The target is ribosome maturation factor RimM from Campylobacter hominis.

Target sequence: MLKDDMLEVALLGKTIGLKGAIKLHNRSDFPSQFKKGAKFYLTDGEILEILSFNKTNFVAVFKNYENIECAAKLTNKILYQSKEITKKTCKLGKDEFFYFEILGLEVFENEEKLGKVADIFEAGNFVFEIATDEKLIKKGFPKIFYLPYTDHFIDKISIEEGKIFSRFGFEILQNS

Starting nanobody, numbered sequentially along the chain: QLQLVETGGGLVKPGGSLRLSCVVSGFDFEFSYSAWVRQAPGKELEWVSSIYPRDGRIYYEDSVKGRFTISTDNAKNTLYLQMSSLKPEDTAVYYCARNPYRRQMIRKPHWGQGTQVTVSS

A model of the two together, with the target as the first chain:
């Protein structure tokens, strides 16, 4: 359907009052995207447009759902946004990256490819699960190793180059 | 703006108890992961306990099992660490970490200022 290109950004809750107000439970790192005129997708592909949004209590009114009877149909629906629109409209701070742009990046240390990011886990820090490069596997290194997202292990992440530059990754491989 | 505030630390004798709290202010975030970590003077950060609120998984570092209890109060957006049978080796600054549900962005952990726990005779 729309699943592979879409990010879940909100869950719609209970109606509030008689004029179509409905609770929006934020599920996005980018709550500023919820504003008048913003458009989001339902699972079936219907597009909802925000007519008003209260940033303090996260209450929205959607176009064509401006009464309690209509808005009640939206309760428990999930709002989605495309990765493309998210990249264009949601701003990242320093040392922040979109999750979906980190997956598959190539990891290099001292000009040698260590592998690719296969997944990301949370264990105090974000931790990159690296699928070890085939040349290293043939030398007897493990098929997978874990690289914490810290200043100690990560020198630079370059989305533009498609690369992560690591430190001390070989030591992790040797001790895995 | 997301803010994490740890409270509840203090000076306590061995065998005593403390309850740490971590309050989130700003947004009504659903968190996929919450944790307590600690740092003793001159030592690295050590993981203490984690909770995954959606499925109820709870994990403890071996040295605190049976003595510490992690919990949440979603109505107050608060994470707790109930500490009992405290030992001098539990002396540290305790920090909470919480991560939002649905991983749209990654970043280095957002830590509060921490709360000091001192266990001494």

All structures and outcomes here come from computed predictions, not from measurements.

Step 1. Would the binder mutations D28T + Y101D + Q104Y make predicted binding better or worse?

Result: Neither. These mutations remove a negative charge from CDR1 and introduce an acid and a tyrosine into CDR3, but the binder has no reliable placement on the target before or after. The starting design remains the baseline, the best design so far, on which each step builds.

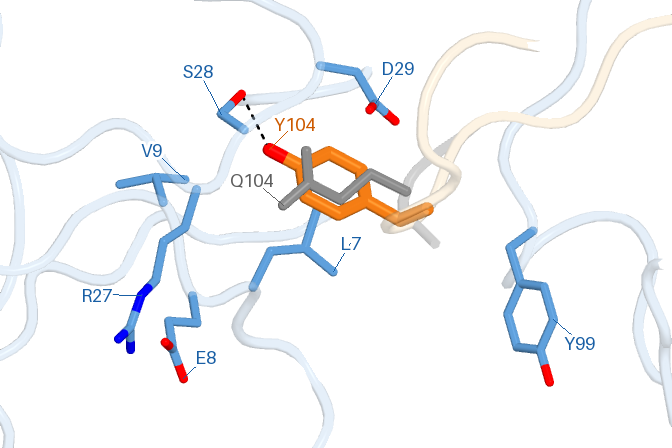
Q104Y near target Leu7, Asp29 and Tyr99, with the old side chain gray, the new one orange and the target's residues blue. The close-ups each come from a single predicted structure, whose polar contacts are dashed; the text goes by what most predictions agree on, which may be fewer bonds.

Step 2. Is the R107S variant worth synthesizing for tighter binding?

Result: Probably not; predicted binding is just as poor. Trading a long, positive CDR3 side chain for a small, polar one yields no defined interface.

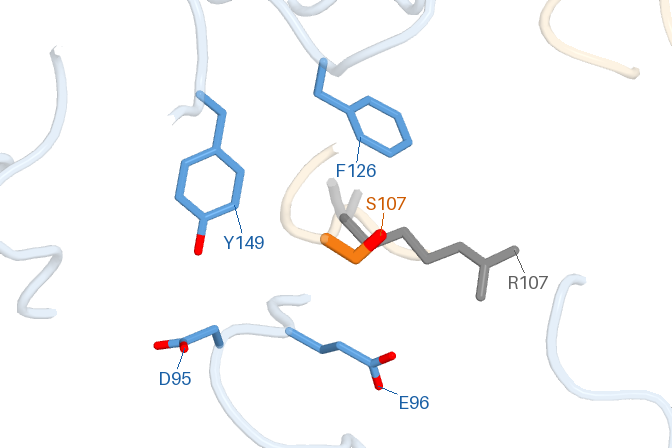
R107S near target Asp95, Glu96 and Tyr149.

Step 3. Does P109L bring stronger predicted binding than the baseline?

Result: No, the two match. Leucine in place of proline should free the CDR3 backbone, but the binder still finds no settled position.

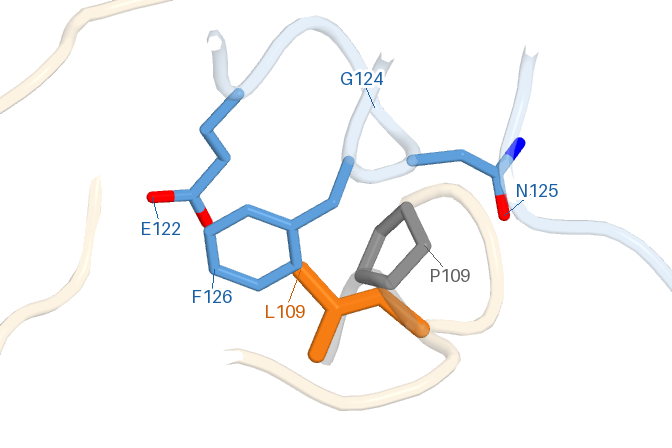
P109L near target Asn125 and Phe126.

Step 4. Is F29T + S32R + R102K + I106V predicted to improve on the baseline?

Result: No, it is equally poor. CDR1 loses a ring and gains a positive charge, while CDR3 changes conservatively. There are no dependable contacts to interpret.

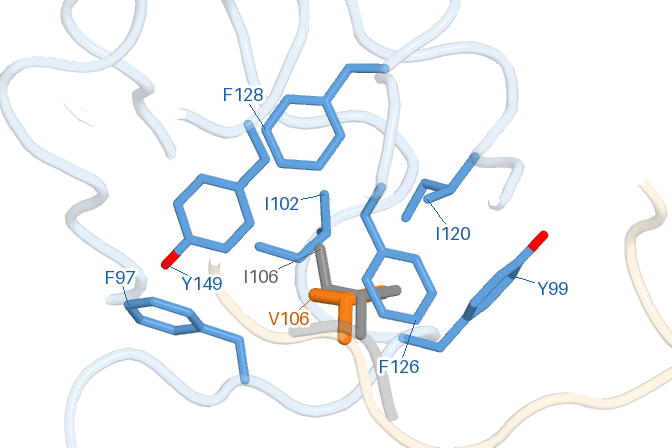
I106V near target Ile120, Phe126 and Phe128.

Step 5. Would I106F make modelled binding better or worse?

Result: Neither. A larger, aromatic side chain at this CDR3 position is not enough to anchor the binder.

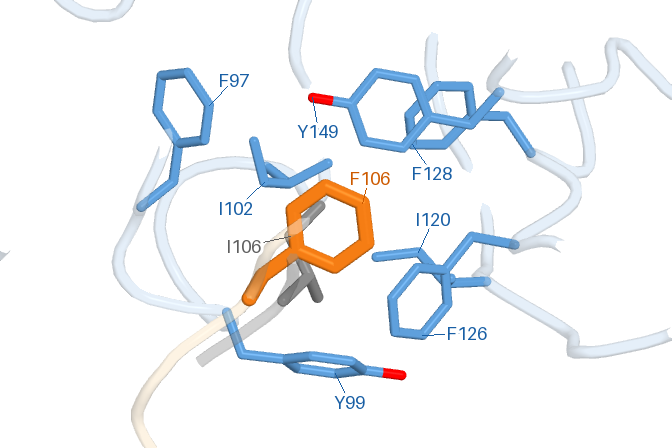
I106F near target Phe97, Tyr99 and Phe128.

Step 6. If the goal is tighter binding, is M105R worth making?

Result: Probably not; computed binding looks unchanged. Replacing a hydrophobic CDR3 methionine with a charged arginine leaves the placement uncertain.

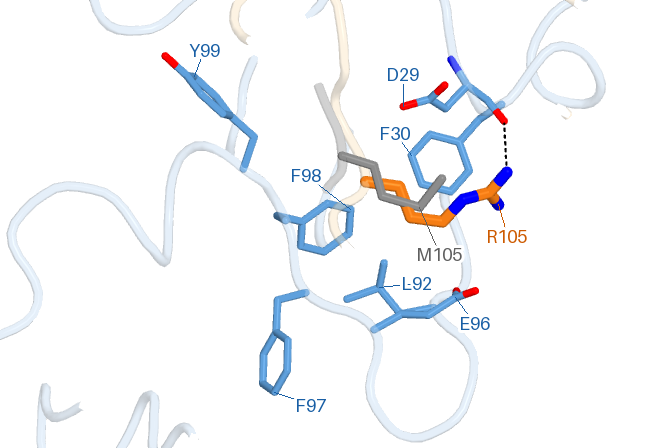
M105R near target Asp29, Phe30 and Glu96.

Step 7. Does F29Y + R54G + N99R + Q104G strengthen predicted binding?

Result: No, it is as weak as before. Changes across all three loops, including two flexible glycines, produce no clear binding mode. The starting design is still the baseline.

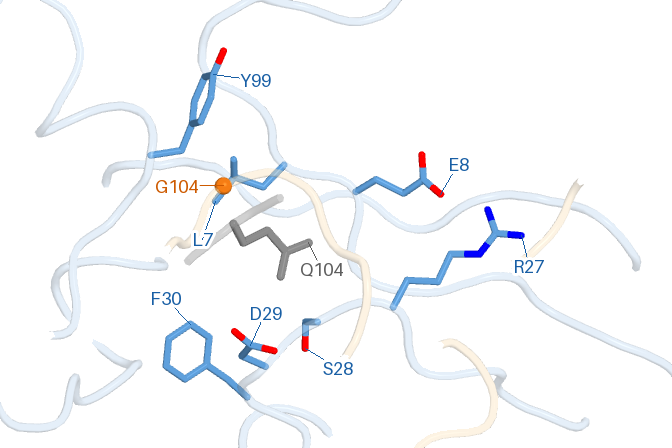
Q104G near target Leu7, Asp29 and Tyr99.

Step 8. Is Y52N + Q104Y + M105V + P109L expected to be an improvement?

Result: Yes, and all four mutations enter the baseline. CDR3 now settles onto the target. Binder Tyr104 lies against target Leu7, Ser28, Asp29 and Phe30, and its backbone hydrogen bonds to Asp29 and to the backbone of target Tyr99. Binder Val105 also bonds to Asp29 through its backbone and touches target Phe30, Leu92 and Glu96. Binder Leu109 rests on target Asn125 and Phe126, while Asn52 in CDR2 makes no lasting contact.

The new CDR3 side chains plausibly suit this partly hydrophobic surface, but no single mutation can take the credit. Q104Y and P109L each appear in an earlier step without helping, so the combination may matter.

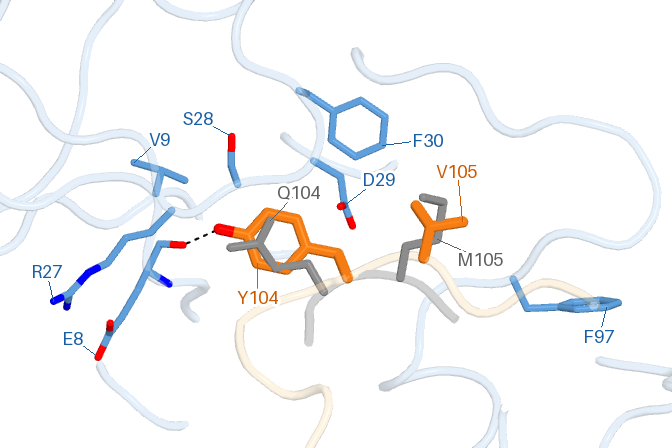
Q104Y + M105V near target Ser28, Asp29 and Phe30.

Step 9. On this baseline, would R107S make predicted binding better or worse?

Result: Better, and it is kept. Binder Arg107 forms a salt bridge with target Glu96, whereas serine only touches that residue. The binder shifts, its Asn99 meeting target Phe126 and its Lys108 gaining a salt bridge with target Asp95. The smaller residue may allow a better fit overall. The same mutation does nothing in step 2, presumably because there is no interface yet to refine.

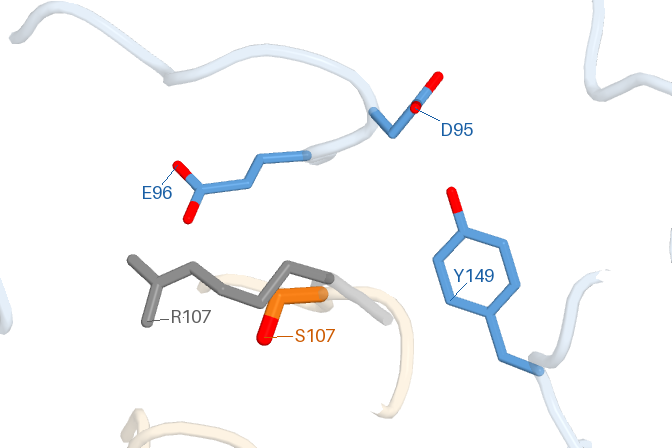
R107S beside target Asp95, Glu96 and Tyr149.

Step 10. Is K108I worth synthesizing for tighter binding?

Result: No, it is predicted to bind worse. Lys108 in CDR3 forms salt bridges with target Asp95 and Asp151 and leans on Tyr149. Isoleucine keeps only the tyrosine contact, and binder Tyr33 loses its hydrogen bond to the backbone of target Gly124. This acidic patch appears to favor a positive partner, and the lysine stays.

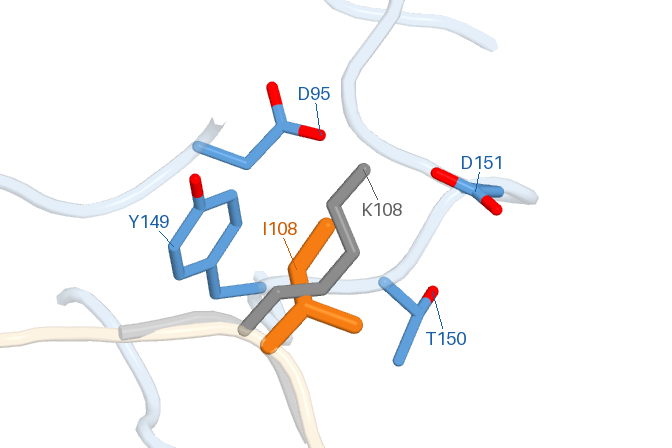
K108I near target Asp95, Tyr149 and Asp151.

Step 11. Does N99L bring stronger binding than the baseline?

Result: Yes, predicted binding is far stronger, and the mutation is carried forward. Where Asn99 in CDR3 touches only target Phe126, leucine lies against both Phe126 and Glu122. Binder Ser32 gains a hydrogen bond to Glu122, although binder Tyr33 loses its bond to target Gly124. A nonpolar side chain probably suits the phenylalanine ring better than an amide does.

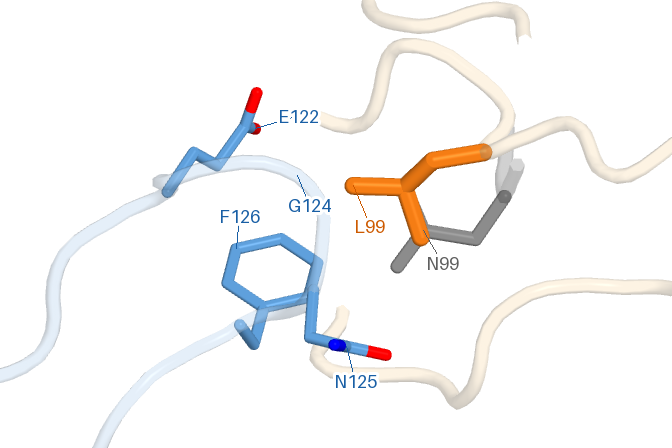
N99L near target Glu122 and Phe126.

Step 12. Is D28T + D55S + P100L + Y101R predicted to improve on the baseline?

Result: No, it is roughly equal and is set aside. Binder positions 28, 55 and 100 make no persistent target contact in either form, and position 101 only grazes target Asp29. Their small part in the interface may explain why so little changes.

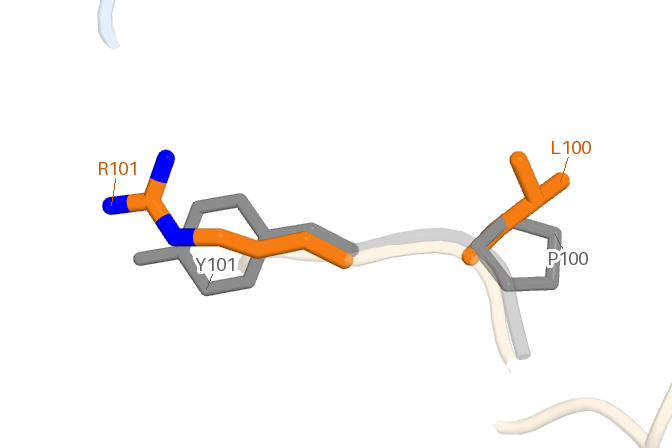
P100L + Y101R, with no target residue close enough to draw.

Step 13. Would P100E make modelled binding better or worse?

Result: Worse, so proline stays. Pro100 in CDR3 has no steady partner, and glutamate merely brushes target Phe126. Elsewhere, binder Ser32 and Leu99 lose contact with target Glu122, and binder Tyr104 loses packing against target Tyr99. Binder Arg54 and Tyr101 reach Glu122 instead, apparently without making up the loss. Since leucine is tolerated here in step 12, the added charge may matter more than the missing proline.

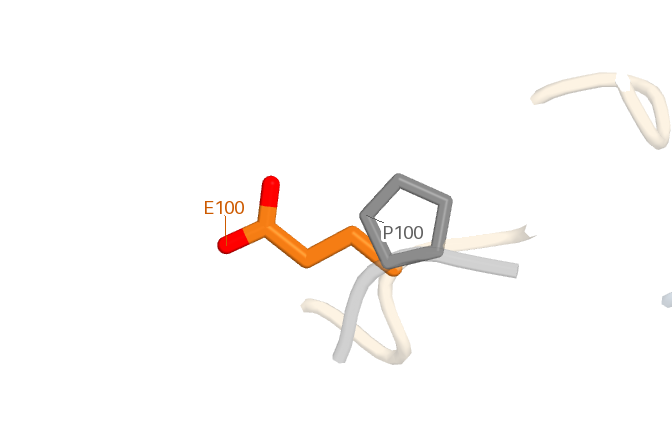
P100E, with no target residue near enough to show.

Step 14. Is D28T + P53E + Y101R worth making for tighter binding?

Result: Likely yes; it is predicted to bind better and becomes the baseline. Binder positions 28 and 53 have no stable target contact before or after, and Arg101, like the tyrosine, only skims target Asp29. The visible gain is a salt bridge from Arg54 in CDR2 to target Glu122. Replacing the neighboring proline might reposition that arginine, but P53E is not tested alone.

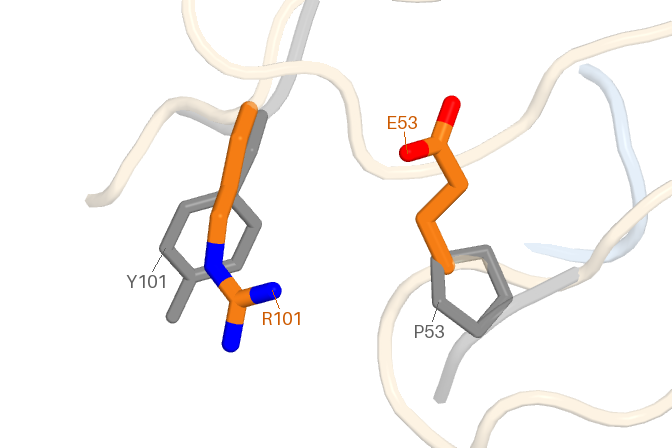
P53E + Y101R, with no target residue within drawing range.

Step 15. Does R102Y strengthen predicted binding?

Result: No, it about matches the baseline, which stands. Arg102 in CDR3 forms salt bridges with target Asp29 and Glu96. Tyrosine still lies against Asp29 and hydrogen bonds to Glu96, suggesting that a large, neutral hydrogen bond donor can stand in for the charge.

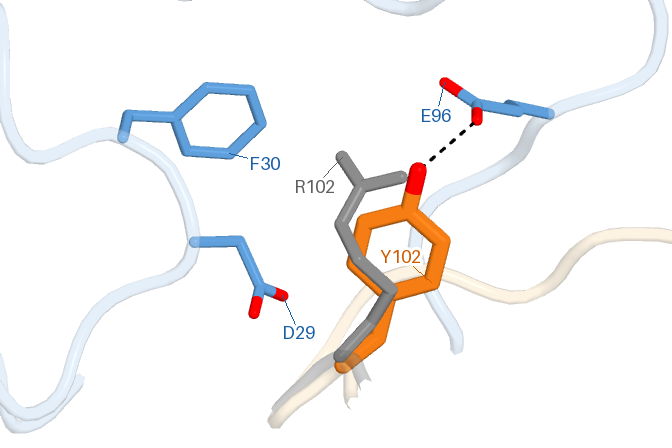
R102Y near target Asp29, Phe30 and Glu96.

Step 16. Is R54Y + R102G + S107H expected to be an improvement?

Result: No, it is a predicted setback and is dropped. Binder Tyr54 reduces the salt bridge with target Glu122 to a hydrogen bond and packing, and Gly102 gives up the bridges to target Asp29 and Glu96. Binder His107 engages target Glu96 and Phe126 more closely than serine does, but binder Ile106 loses target Phe128. Lost charge pairing and renewed bulk at position 107 are both plausible causes.

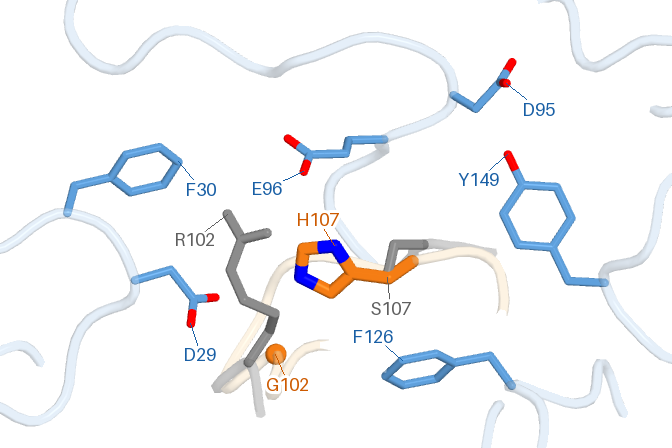
R102G + S107H near target Asp29, Glu96 and Phe126.

Step 17. Would L99R + Y104N + V105G make computed binding better or worse?

Result: Far worse, so the baseline holds. Binder Asn104 keeps the backbone hydrogen bonds but loses the tyrosine's packing against target Ser28, Asp29, Phe30 and Phe98. Binder Gly105 loses both valine's packing and its backbone bond to Asp29. Binder Arg99 gains a salt bridge with target Glu122 and bonds to the backbone of Ala123 and Gly124. The lost packing probably outweighs these polar gains, though the three effects cannot be separated.

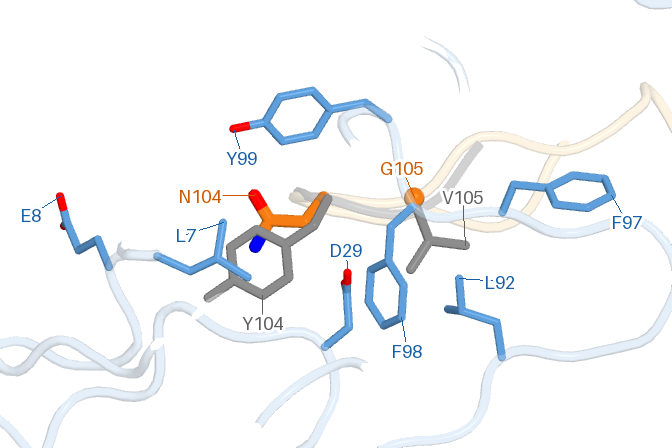
Y104N + V105G near target Leu7, Asp29, Phe98 and Tyr99.

Step 18. Is V105A worth synthesizing for tighter binding?

Result: Probably not; predicted binding looks unchanged, and valine stays. Binder Ala105 keeps the backbone bond to target Asp29 but gives up packing against Phe30, Leu92, Glu96 and Phe98. Binder Ile106 picks up target Phe97 and Ile102, which may compensate.

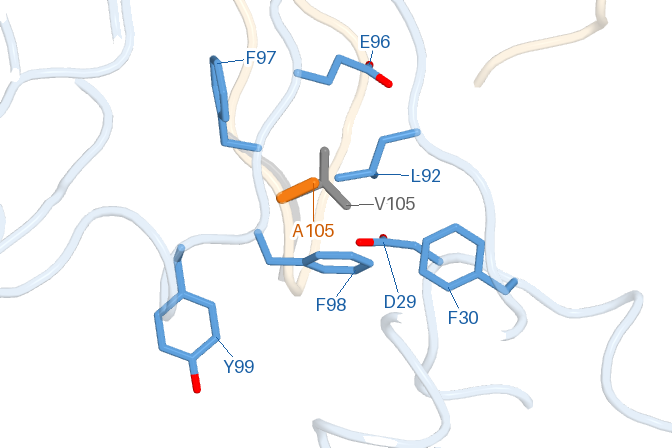
V105A near target Asp29, Phe30, Leu92 and Phe98.

The best design overall comes from step 14 and is predicted to bind far better than the start, with a well-defined interface. It carries D28T + Y52N + P53E + N99L + Y101R + Q104Y + M105V + R107S + P109L.

Final sequence: QLQLVETGGGLVKPGGSLRLSCVVSGFTFEFSYSAWVRQAPGKELEWVSSINERDGRIYYEDSVKGRFTISTDNAKNTLYLQMSSLKPEDTAVYYCARLPRRRYVISKLHWGQGTQVTVSS

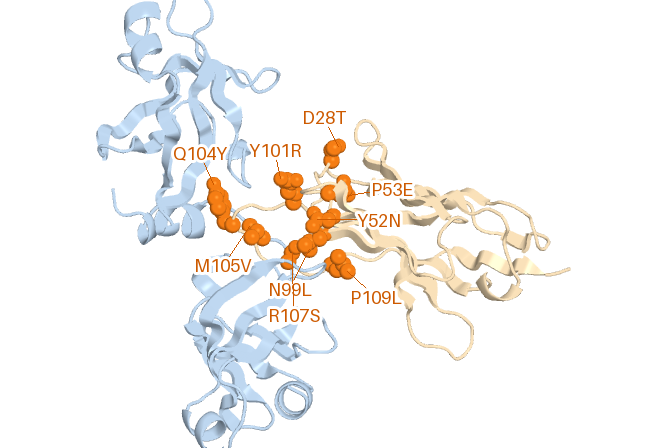
The whole final complex, with the target pale blue, the binder pale orange and side chains that differ from the start as orange spheres.

What does this target want from a binder? The predictions favor an interface carried by CDR3, with the backbone of binder residues 104 to 106 hydrogen bonding to target Asp29, Phe97 and Tyr99. The favored side chains there are an aromatic Tyr104 against target Leu7, Phe30 and Phe98, a small nonpolar valine or alanine at 105, and a hydrophobic Ile106 among target Tyr99, Ile120, Phe126, Phe128 and Tyr149. Binder Leu99, against target Phe126, gives the largest predicted gain from a single mutation, and a small serine at 107 also helps.

Around this core, the predictions favor partners for the target's acids: binder Lys108 for Asp95 and Asp151, binder Ser32 and Arg54 for Glu122, and arginine or tyrosine at binder position 102 for Asp29 and Glu96. They argue against isoleucine at 108 and glutamate at 100 and, less certainly because other mutations accompany them, against glycine at 102 or shrinking 104 and 105 together.